A histidine sits at the very end of one strand of this bacterial glyoxalase, just before the chain bends into a loop. Its ring can both stack against other side chains and form hydrogen bonds. The enzyme was the target for an 87-residue helical minibinder, whose substitutions were chosen by a script and tried on the running best. Every structure and effect described here is a model's prediction, and none has been checked in the laboratory.

Target sequence: MSSNARAIFKRAVPYADDAMNLPVADVDVAIPYYEKTFGFRVVSRQEAPHKSVILARDQIKIGLAENSGDPSQEGCYFEVDNVEAAFAEIKGKQPGGGDIEINKHGESTSRVFFVVAPDGLCYMIGQPQPG

Starting binder: SEEIRQVRLKAKQVRSIMRFYAVEYPKSPPSPEFVDIVWELYLEGADREEFEELLSEYDFSEEFRETIRELFEKLRELQERLDELLQ

Here is the predicted structure of the unmutated complex.
């Protein structure tokens, strides 16, 4: 197989208003999961107002924060250029989730899969289809 | 059991899809509160008529209305499956 290309993460769309304050219990415990599973790297850290970290990959940034929020209410849609490549990269690195599914909404279609992080954040990774 | 766990995970995934679409469609300001209200209706066992009454309180596009209806029906199907597994 000559596929050396990795998926490009193009956008991070938070389910709530702020992808830079995603709740985690312990930033230092969470970072290795995001590095290993999604390929993020740490680009900054803060201690106030809460311990937090900014992570980056490709064209997106997200923030993890010890802000006492409810991880089950939070997460992001990550738009990628190649959902099959993203699935192959990510599925082999973490347990859970499912297969790529086809989502239709009105006349639009996207192909998506899900990853639930250890704190309970649910990420939807997807590739919109031209429509 | 593992099957029960998987059904519950799928319901959480449907919730997450709803939250995504409440941000993406319509292009008005996001409404994550709407999804929280739908989730509470779902947990309370609301039927299609109750859901339609909630939906009628909002000025959403027809595209979003059809999408959220399909997602709510999926939640109801998952709850029926869960009820069968928990007998």
């Amino acid at each position: 197989m000559s596929s050396n290309a990795r998926a490009i993460f193009k956008r991070a769309v938070p389910y709530a208003d702020d992808a830079m304050n995603l709740p985690v219990a312990d930033v230092d415990v969470a970072i290795p999961y995001y590095e290993k599973t999604f390929g993020f790297r740490v680009v900054s850290r803060q201690e106030a107002p809460h311990k937090s970290v900014i992570l980056a990959r490709d064209q997106i940034k997200i923030g993890l924060a010890e802000n006492s929020g409810d991880p089950s209410q939070e997460g992001c849609y990550f738009e990628v250029d190649n959902v099959e490549a993203a699935f192959a990269e990510i599925k082999g690195k973490q347990p859970g989730g499912g297969d790529i599914e086809i989502n239709k909404h009105g006349e639009s279609t996207s192909r998506v899969f899900f990853v639930v992080a250890p704190d309970g954040l649910c990420y939807m990774i997807g590739q919109p289809q031209p429509g | 059991s593992e099957e029960i766990r998987q059904v519950r995970l799928k319901a959480k995934q449907v919730r997450s899809i709803m939250r995504f679409y409440a941000v993406e469609y319509p292009k008005s300001p996001p409404s994550p509160e709407f999804v929280d209200i739908v989730w509470e209706l779902y947990l309370e066992g609301a039927d299609r008529e109750e859901f339609e009454e909630l939906l009628s309180e909002y000025d959403f596009s027809e595209e979003f209305r059809e999408t959220i209806r399909e997602l709510f029906e999926k939640l109801r199907e998952l709850q029926e499956r869960l009820d069968e597994l928990l007998q």

## Trial 1: Positions 15 and 19

The first trial put aspartate in place of Arg15 and glutamate in place of Arg19, both in the binder's first helix. Predicted binding was reduced. Two positive charges had become negative, but neither this variant nor the start could be placed confidently on the target, so no contacts explained the result.

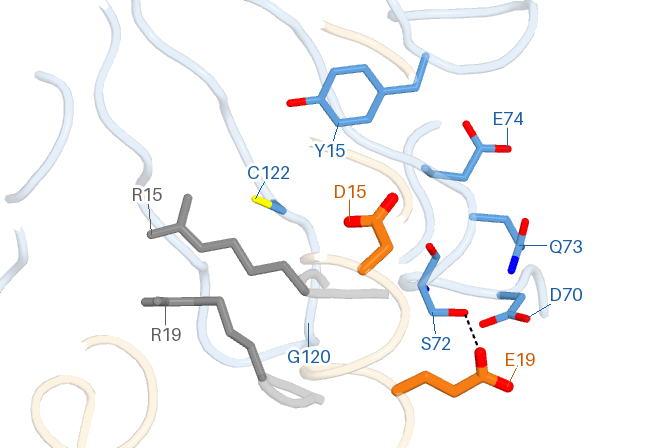
Aspartate in place of Arg15 and glutamate in place of Arg19 near target Tyr15, Asp70 and Glu74, with the old binder laid onto the new pose (old side chains gray, new orange, target residues blue). In every panel, a dashed line is a polar contact in that particular model; the discussion ignores those that don't recur across predictions.

## Trial 2: Positions 9 and 13

With isoleucine in place of Leu9 and glutamate in place of Gln13, predicted binding was improved, and this became the running best. The first helix now had a defined position, with Glu13 resting against target Phe114 and Ile9 just grazing target Val116. Glu13 also lay near the target's Glu101, a normally unfavorable pairing of like charges, so the contacts did not fully explain the gain.

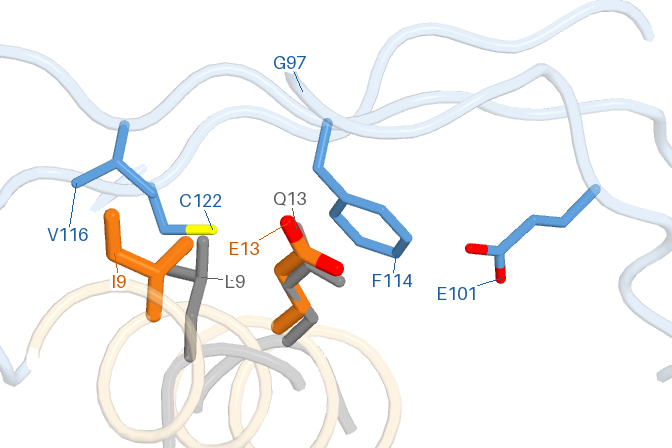
Isoleucine in place of Leu9 and glutamate in place of Gln13, with target Glu101, Phe114 and Val116.

## Trial 3: Positions 13 and 21

Next came isoleucine in place of Glu13 and glutamate in place of Tyr21. The predicted effect was strongly negative. Tyr21, late in the first helix, had lain against target Lys104 and the strand-end histidine, His105, hydrogen bonding to their backbone. The variant had no reliable placement. Losing that ring was a plausible cause, though position 13 could also have mattered.

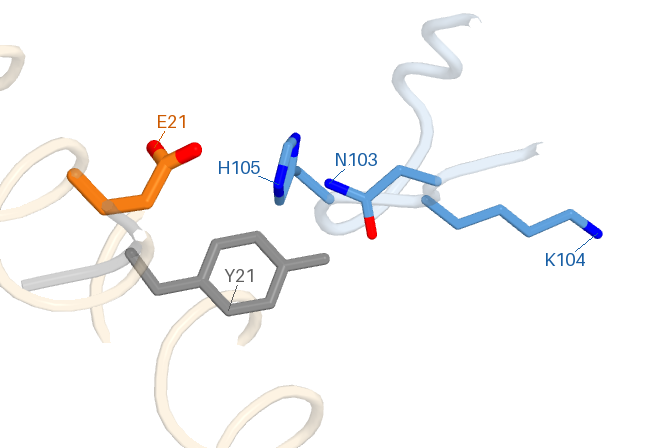
Glutamate in place of Tyr21, beside target Asn103, Lys104 and His105.

## Trial 4: Positions 17 and 24

Valine in place of Ile17 and aspartate in place of Glu24 made the design more likely to bind, by the model, and both were kept. Each shortened a side chain while preserving its chemistry. Val17 still touched target Phe114, while Asp24, in the loop after the first helix, kept the salt bridge to target Arg11 and added a backbone hydrogen bond to target His105. The binder's Lys12, Phe20 and Pro26 also gained packing, suggesting a closer overall fit.

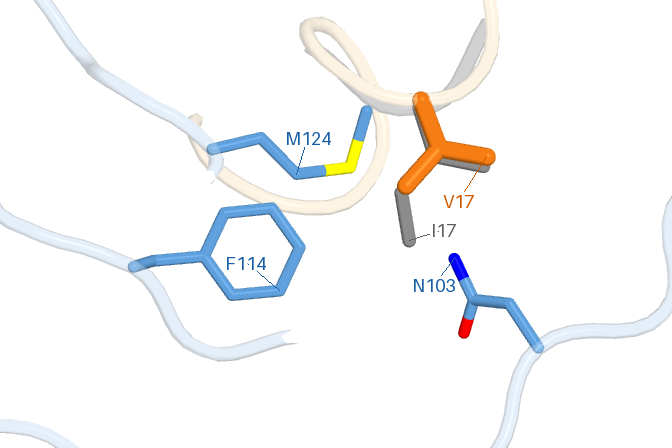
Valine in place of Ile17, with target Asn103, Phe114 and Met124.

## Trial 5: Positions 23 and 24

Tyrosine in place of Val23 and glutamine in place of Asp24 had a negative predicted effect. The larger Tyr23, at the helix's end, settled against target Val13 and Pro14, which valine had only brushed. Neutral Gln24, however, gave up the salt bridge to target Arg11, and binder Phe20 lost some of its packing. These losses probably outweighed the new contacts here and elsewhere.

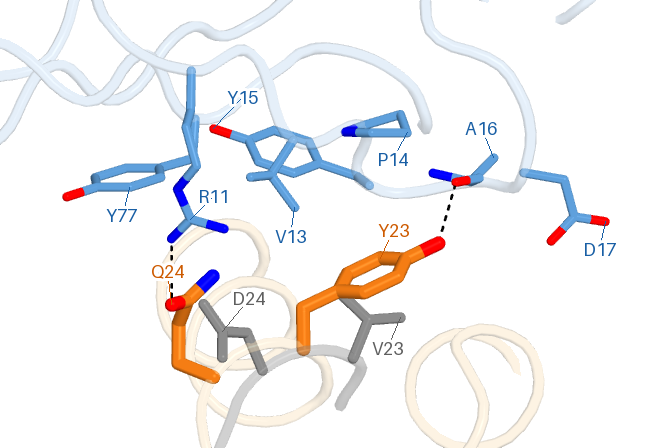
Tyrosine in place of Val23 and glutamine in place of Asp24, near target Arg11, Val13 and Pro14.

## Trial 6: Positions 25 and 26

The binder's loop received phenylalanine in place of Tyr25 and valine in place of Pro26. Predicted binding was sharply reduced. Both original residues had nestled against target His105 and Gly106, with Tyr25 hydrogen bonding to the glycine's backbone. The model could no longer settle on a bound arrangement, perhaps because the loop had lost both a hydroxyl and proline's stiffness.

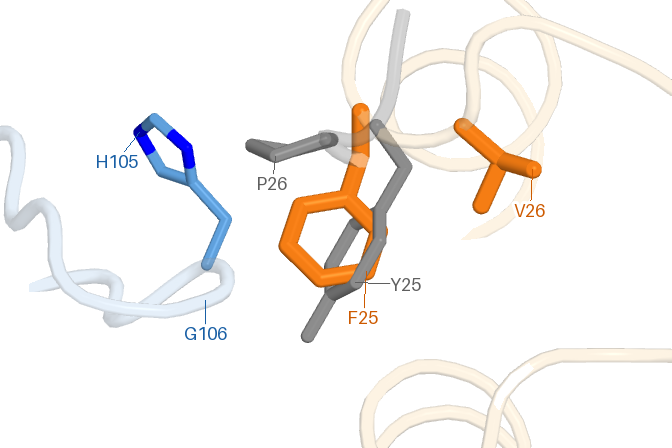
Phenylalanine in place of Tyr25 and valine in place of Pro26, beside target His105 and Gly106.

## Trial 7: Positions 19 and 21

Asparagine in place of both Arg19 and Tyr21 left the design far less likely to bind, by the model. Asn19 still touched target Tyr15 but lacked arginine's hydrogen bonds to target Gln73. Asn21 only skimmed the strand where tyrosine had engaged target Lys104 and His105. Asparagine can hydrogen bond, but it seemed too short to reach these partners.

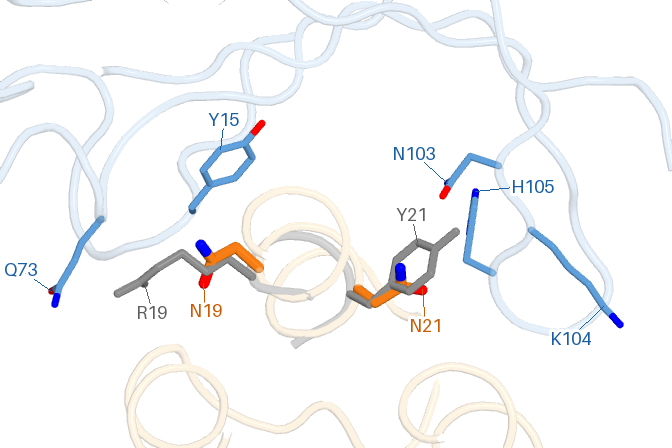
Asparagine in place of Arg19 and Tyr21, with target Tyr15, Gln73, Lys104 and His105.

## Trial 8: Positions 13 and 20

For methionine in place of both Glu13 and Phe20, the predicted effect was strongly negative. Binder Phe20 had occupied the middle of the interface, among target Val13, Tyr15, Tyr77, His105 and Met124, and the variant could not be docked with confidence. A flexible chain may have been a poor match for this ring-lined pocket, although Glu13, which had touched target Phe114, changed too.

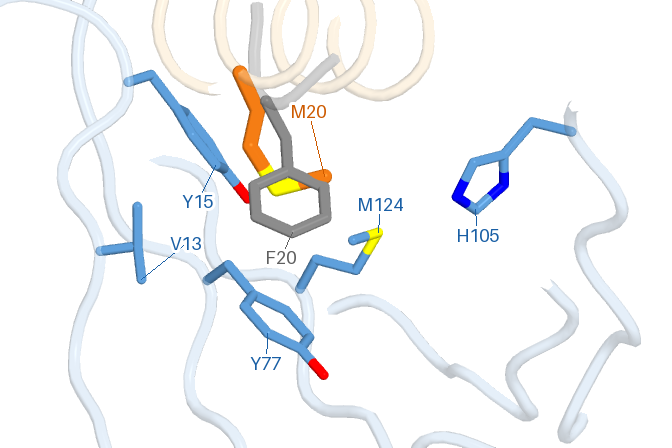
Methionine in place of Phe20, among target Val13, Tyr15, Tyr77, His105 and Met124.

## Trial 9: Positions 20 and 24

This trial combined asparagine in place of Phe20 with glutamate in place of Asp24. Predicted binding was greatly reduced, and no dependable complex emerged. Glu24 had formed the salt bridge to target Arg11 in an earlier design, so suspicion fell mainly on Asn20, a small polar residue facing a largely hydrophobic pocket.

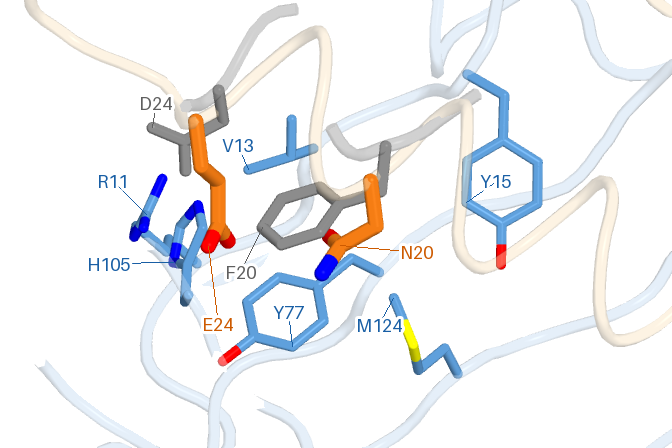
Asparagine in place of Phe20 and glutamate in place of Asp24, laid onto the earlier design's pose near target Arg11, Tyr77 and His105.

## Trial 10: Positions 21 and 25

With serine in place of Tyr21 and phenylalanine in place of Tyr25, the model judged the design less likely to bind. Ser21 made no lasting contact with the target. Phe25 stayed against target His105 and Gly106 but, lacking a hydroxyl, lost the hydrogen bond to the glycine's backbone. Each tyrosine thus appeared to do two jobs, packing with its ring and bonding through its tip.

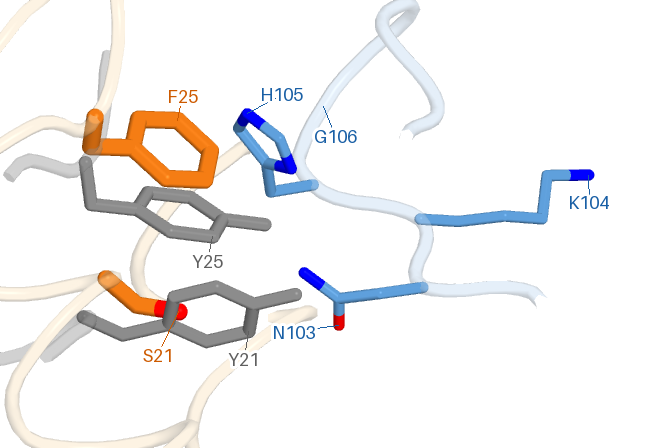
Serine in place of Tyr21 and phenylalanine in place of Tyr25, along target Asn103 to Gly106.

## Trial 11: Positions 19 and 20

Tryptophan in place of Arg19 and leucine in place of Phe20 had a large negative predicted effect. The binder's position became uncertain, leaving no new contacts to inspect. Bulky tryptophan may not have reproduced arginine's hydrogen bonds to target Gln73, and leucine, though hydrophobic, may have filled the pocket less well than a flat ring.

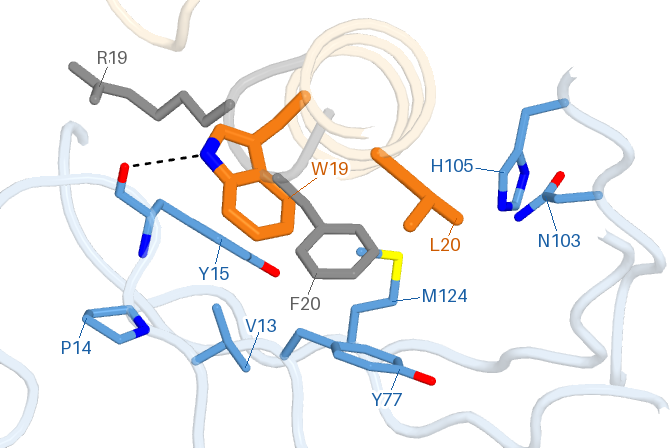
Tryptophan in place of Arg19 and leucine in place of Phe20, with target Tyr15, Tyr77 and Met124.

## Trial 12: Positions 26 and 36

Threonine went in place of Pro26, and histidine in place of Asp36 in the second helix. Predicted binding was reduced. Thr26 lost proline's hold on target His105 and Gly106, whereas position 36 scarcely reached target Gln73 before or after. Binder Phe20 also shed some packing, so the loop substitution may have unsettled the wider interface.

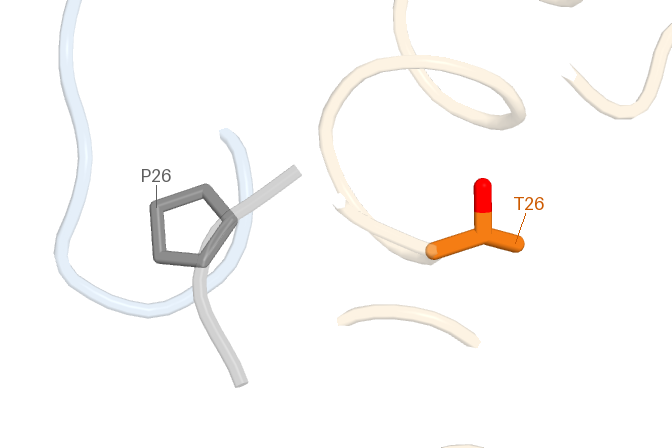
Threonine in place of Pro26, with the old binder laid onto the new pose and no target residue close enough to draw.

## Trial 13: Positions 19 and 63

Lysine in place of Arg19 and aspartate in place of Glu63 had a positive predicted effect, giving a new running best. Lys19 preserved the packing against target Tyr15 and the hydrogen bonds to target Gln73. In the fourth helix, Glu63 had sat near the like-charged target Glu107, while Asp63 formed a salt bridge with target Lys104. Trading repulsion for attraction was a likely contributor, though neither substitution was tried alone.

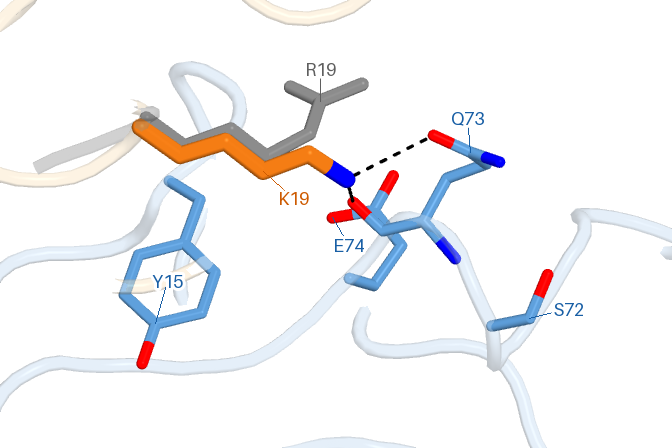
Lysine in place of Arg19, near target Tyr15, Ser72, Gln73 and Glu74.

## Trial 14: Positions 13 and 63

Glutamine in place of Glu13 and glutamate in place of Asp63 restored two starting residues. By the model, the design was much less likely to bind. Gln13 still touched target Phe114 and removed the like-charge pairing with target Glu101. Glu63, however, lost the bridge to target Lys104 and again approached target Glu107, and binder Thr67 lost its hydrogen bond to that lysine. The contacts pointed toward position 63 without clearing position 13.

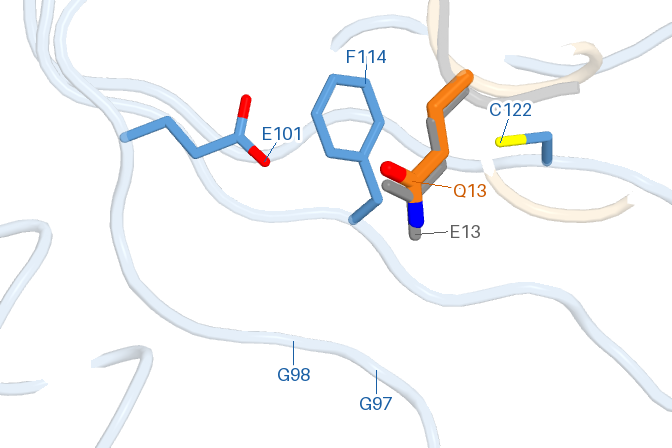
Glutamine in place of Glu13, with target Glu101, Phe114 and Cys122.

## Trial 15: Positions 10 and 12

The first helix took arginine in place of Lys10 and methionine in place of Lys12. Predicted binding was improved, and both were carried forward. Lys10 had lacked a consistent partner, but Arg10 formed a salt bridge with target Glu101, whose close approach to binder Glu13 disappeared. Met12 gave up lysine's hydrogen bonds to the target backbone and lay against target Val116 and Gly120, a reasonable setting for a nonpolar chain.

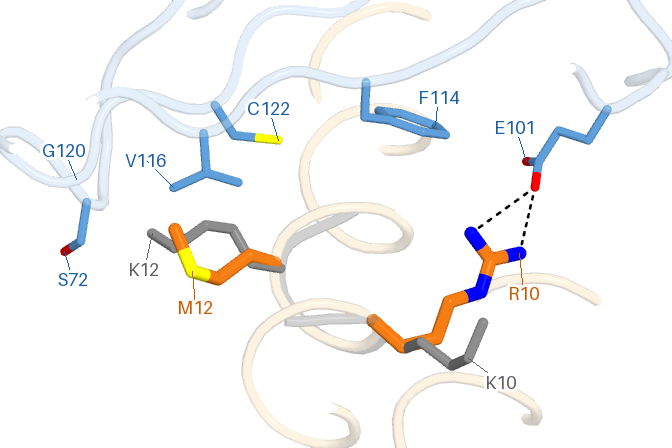
Arginine in place of Lys10 and methionine in place of Lys12, near target Glu101, Val116 and Gly120.

## Trial 16: Positions 12 and 20

With lysine in place of Met12 and tyrosine in place of Phe20, predicted binding was essentially unchanged, and the running best stood. Tyr20 met the same pocket residues as phenylalanine, and Lys12 touched target Val116 and Cys122 while hydrogen bonding to the backbone of target Gly120. Unless the substitutions offset each other, both were tolerated, hinting that the previous gain owed more to Arg10.

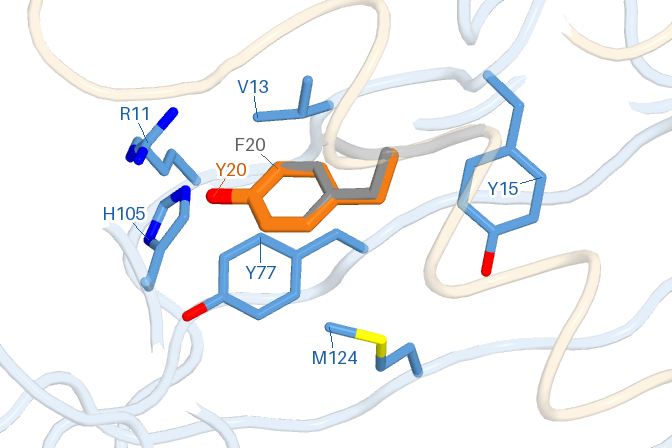
Tyrosine in place of Phe20, among target Val13, Tyr15, Tyr77, His105 and Met124.

## The final design

The overall best came from trial 15. It had a confidently modelled interface and was predicted to be far more likely to bind than the start. Its retained substitutions were Ile9, Arg10, Met12, Glu13, Val17, Lys19, Asp24 and Asp63.

Final binder: SEEIRQVRIRAMEVRSVMKFYAVDYPKSPPSPEFVDIVWELYLEGADREEFEELLSEYDFSEDFRETIRELFEKLRELQERLDELLQ

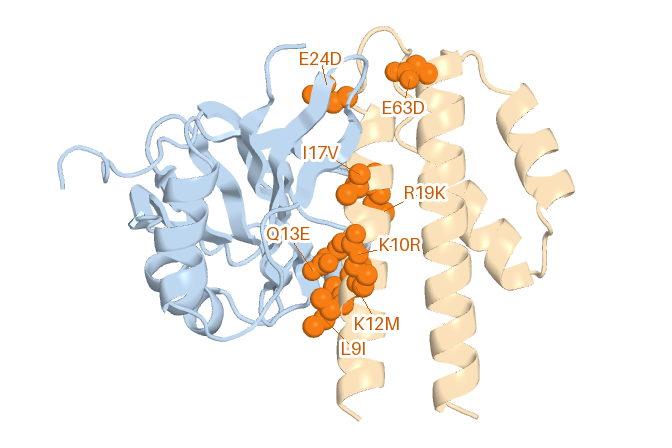
The whole final complex, target pale blue and binder pale orange, with side chains that differ from the start as orange spheres.

## What this target wants

The predictions favored an interface carried by the binder's first helix and the following loop. At its center was an aromatic ring at position 20, phenylalanine or tyrosine. Around target His105 they favored tyrosines at 21 and 25 and proline at 26. Position 19 suited a long hydrogen bond donor, lysine or arginine, while valine at 17 and methionine or lysine at 12 covered the hydrophobic surface around target Phe114 and Val116.

At the edges they favored matched charges: arginine at 10 for target Glu101, aspartate at 24 for target Arg11, and aspartate at 63 for target Lys104. Glutamate at 13 also seemed worth keeping, though its contacts did not show why.

Because substitutions came in pairs, these preferences remain inferences. The predictions argued against nonaromatic residues at 20 or 21, asparagine or tryptophan at 19, replacing the loop's proline, removing the charge at 24, and lengthening the acid at 63 so that it approaches target Glu107.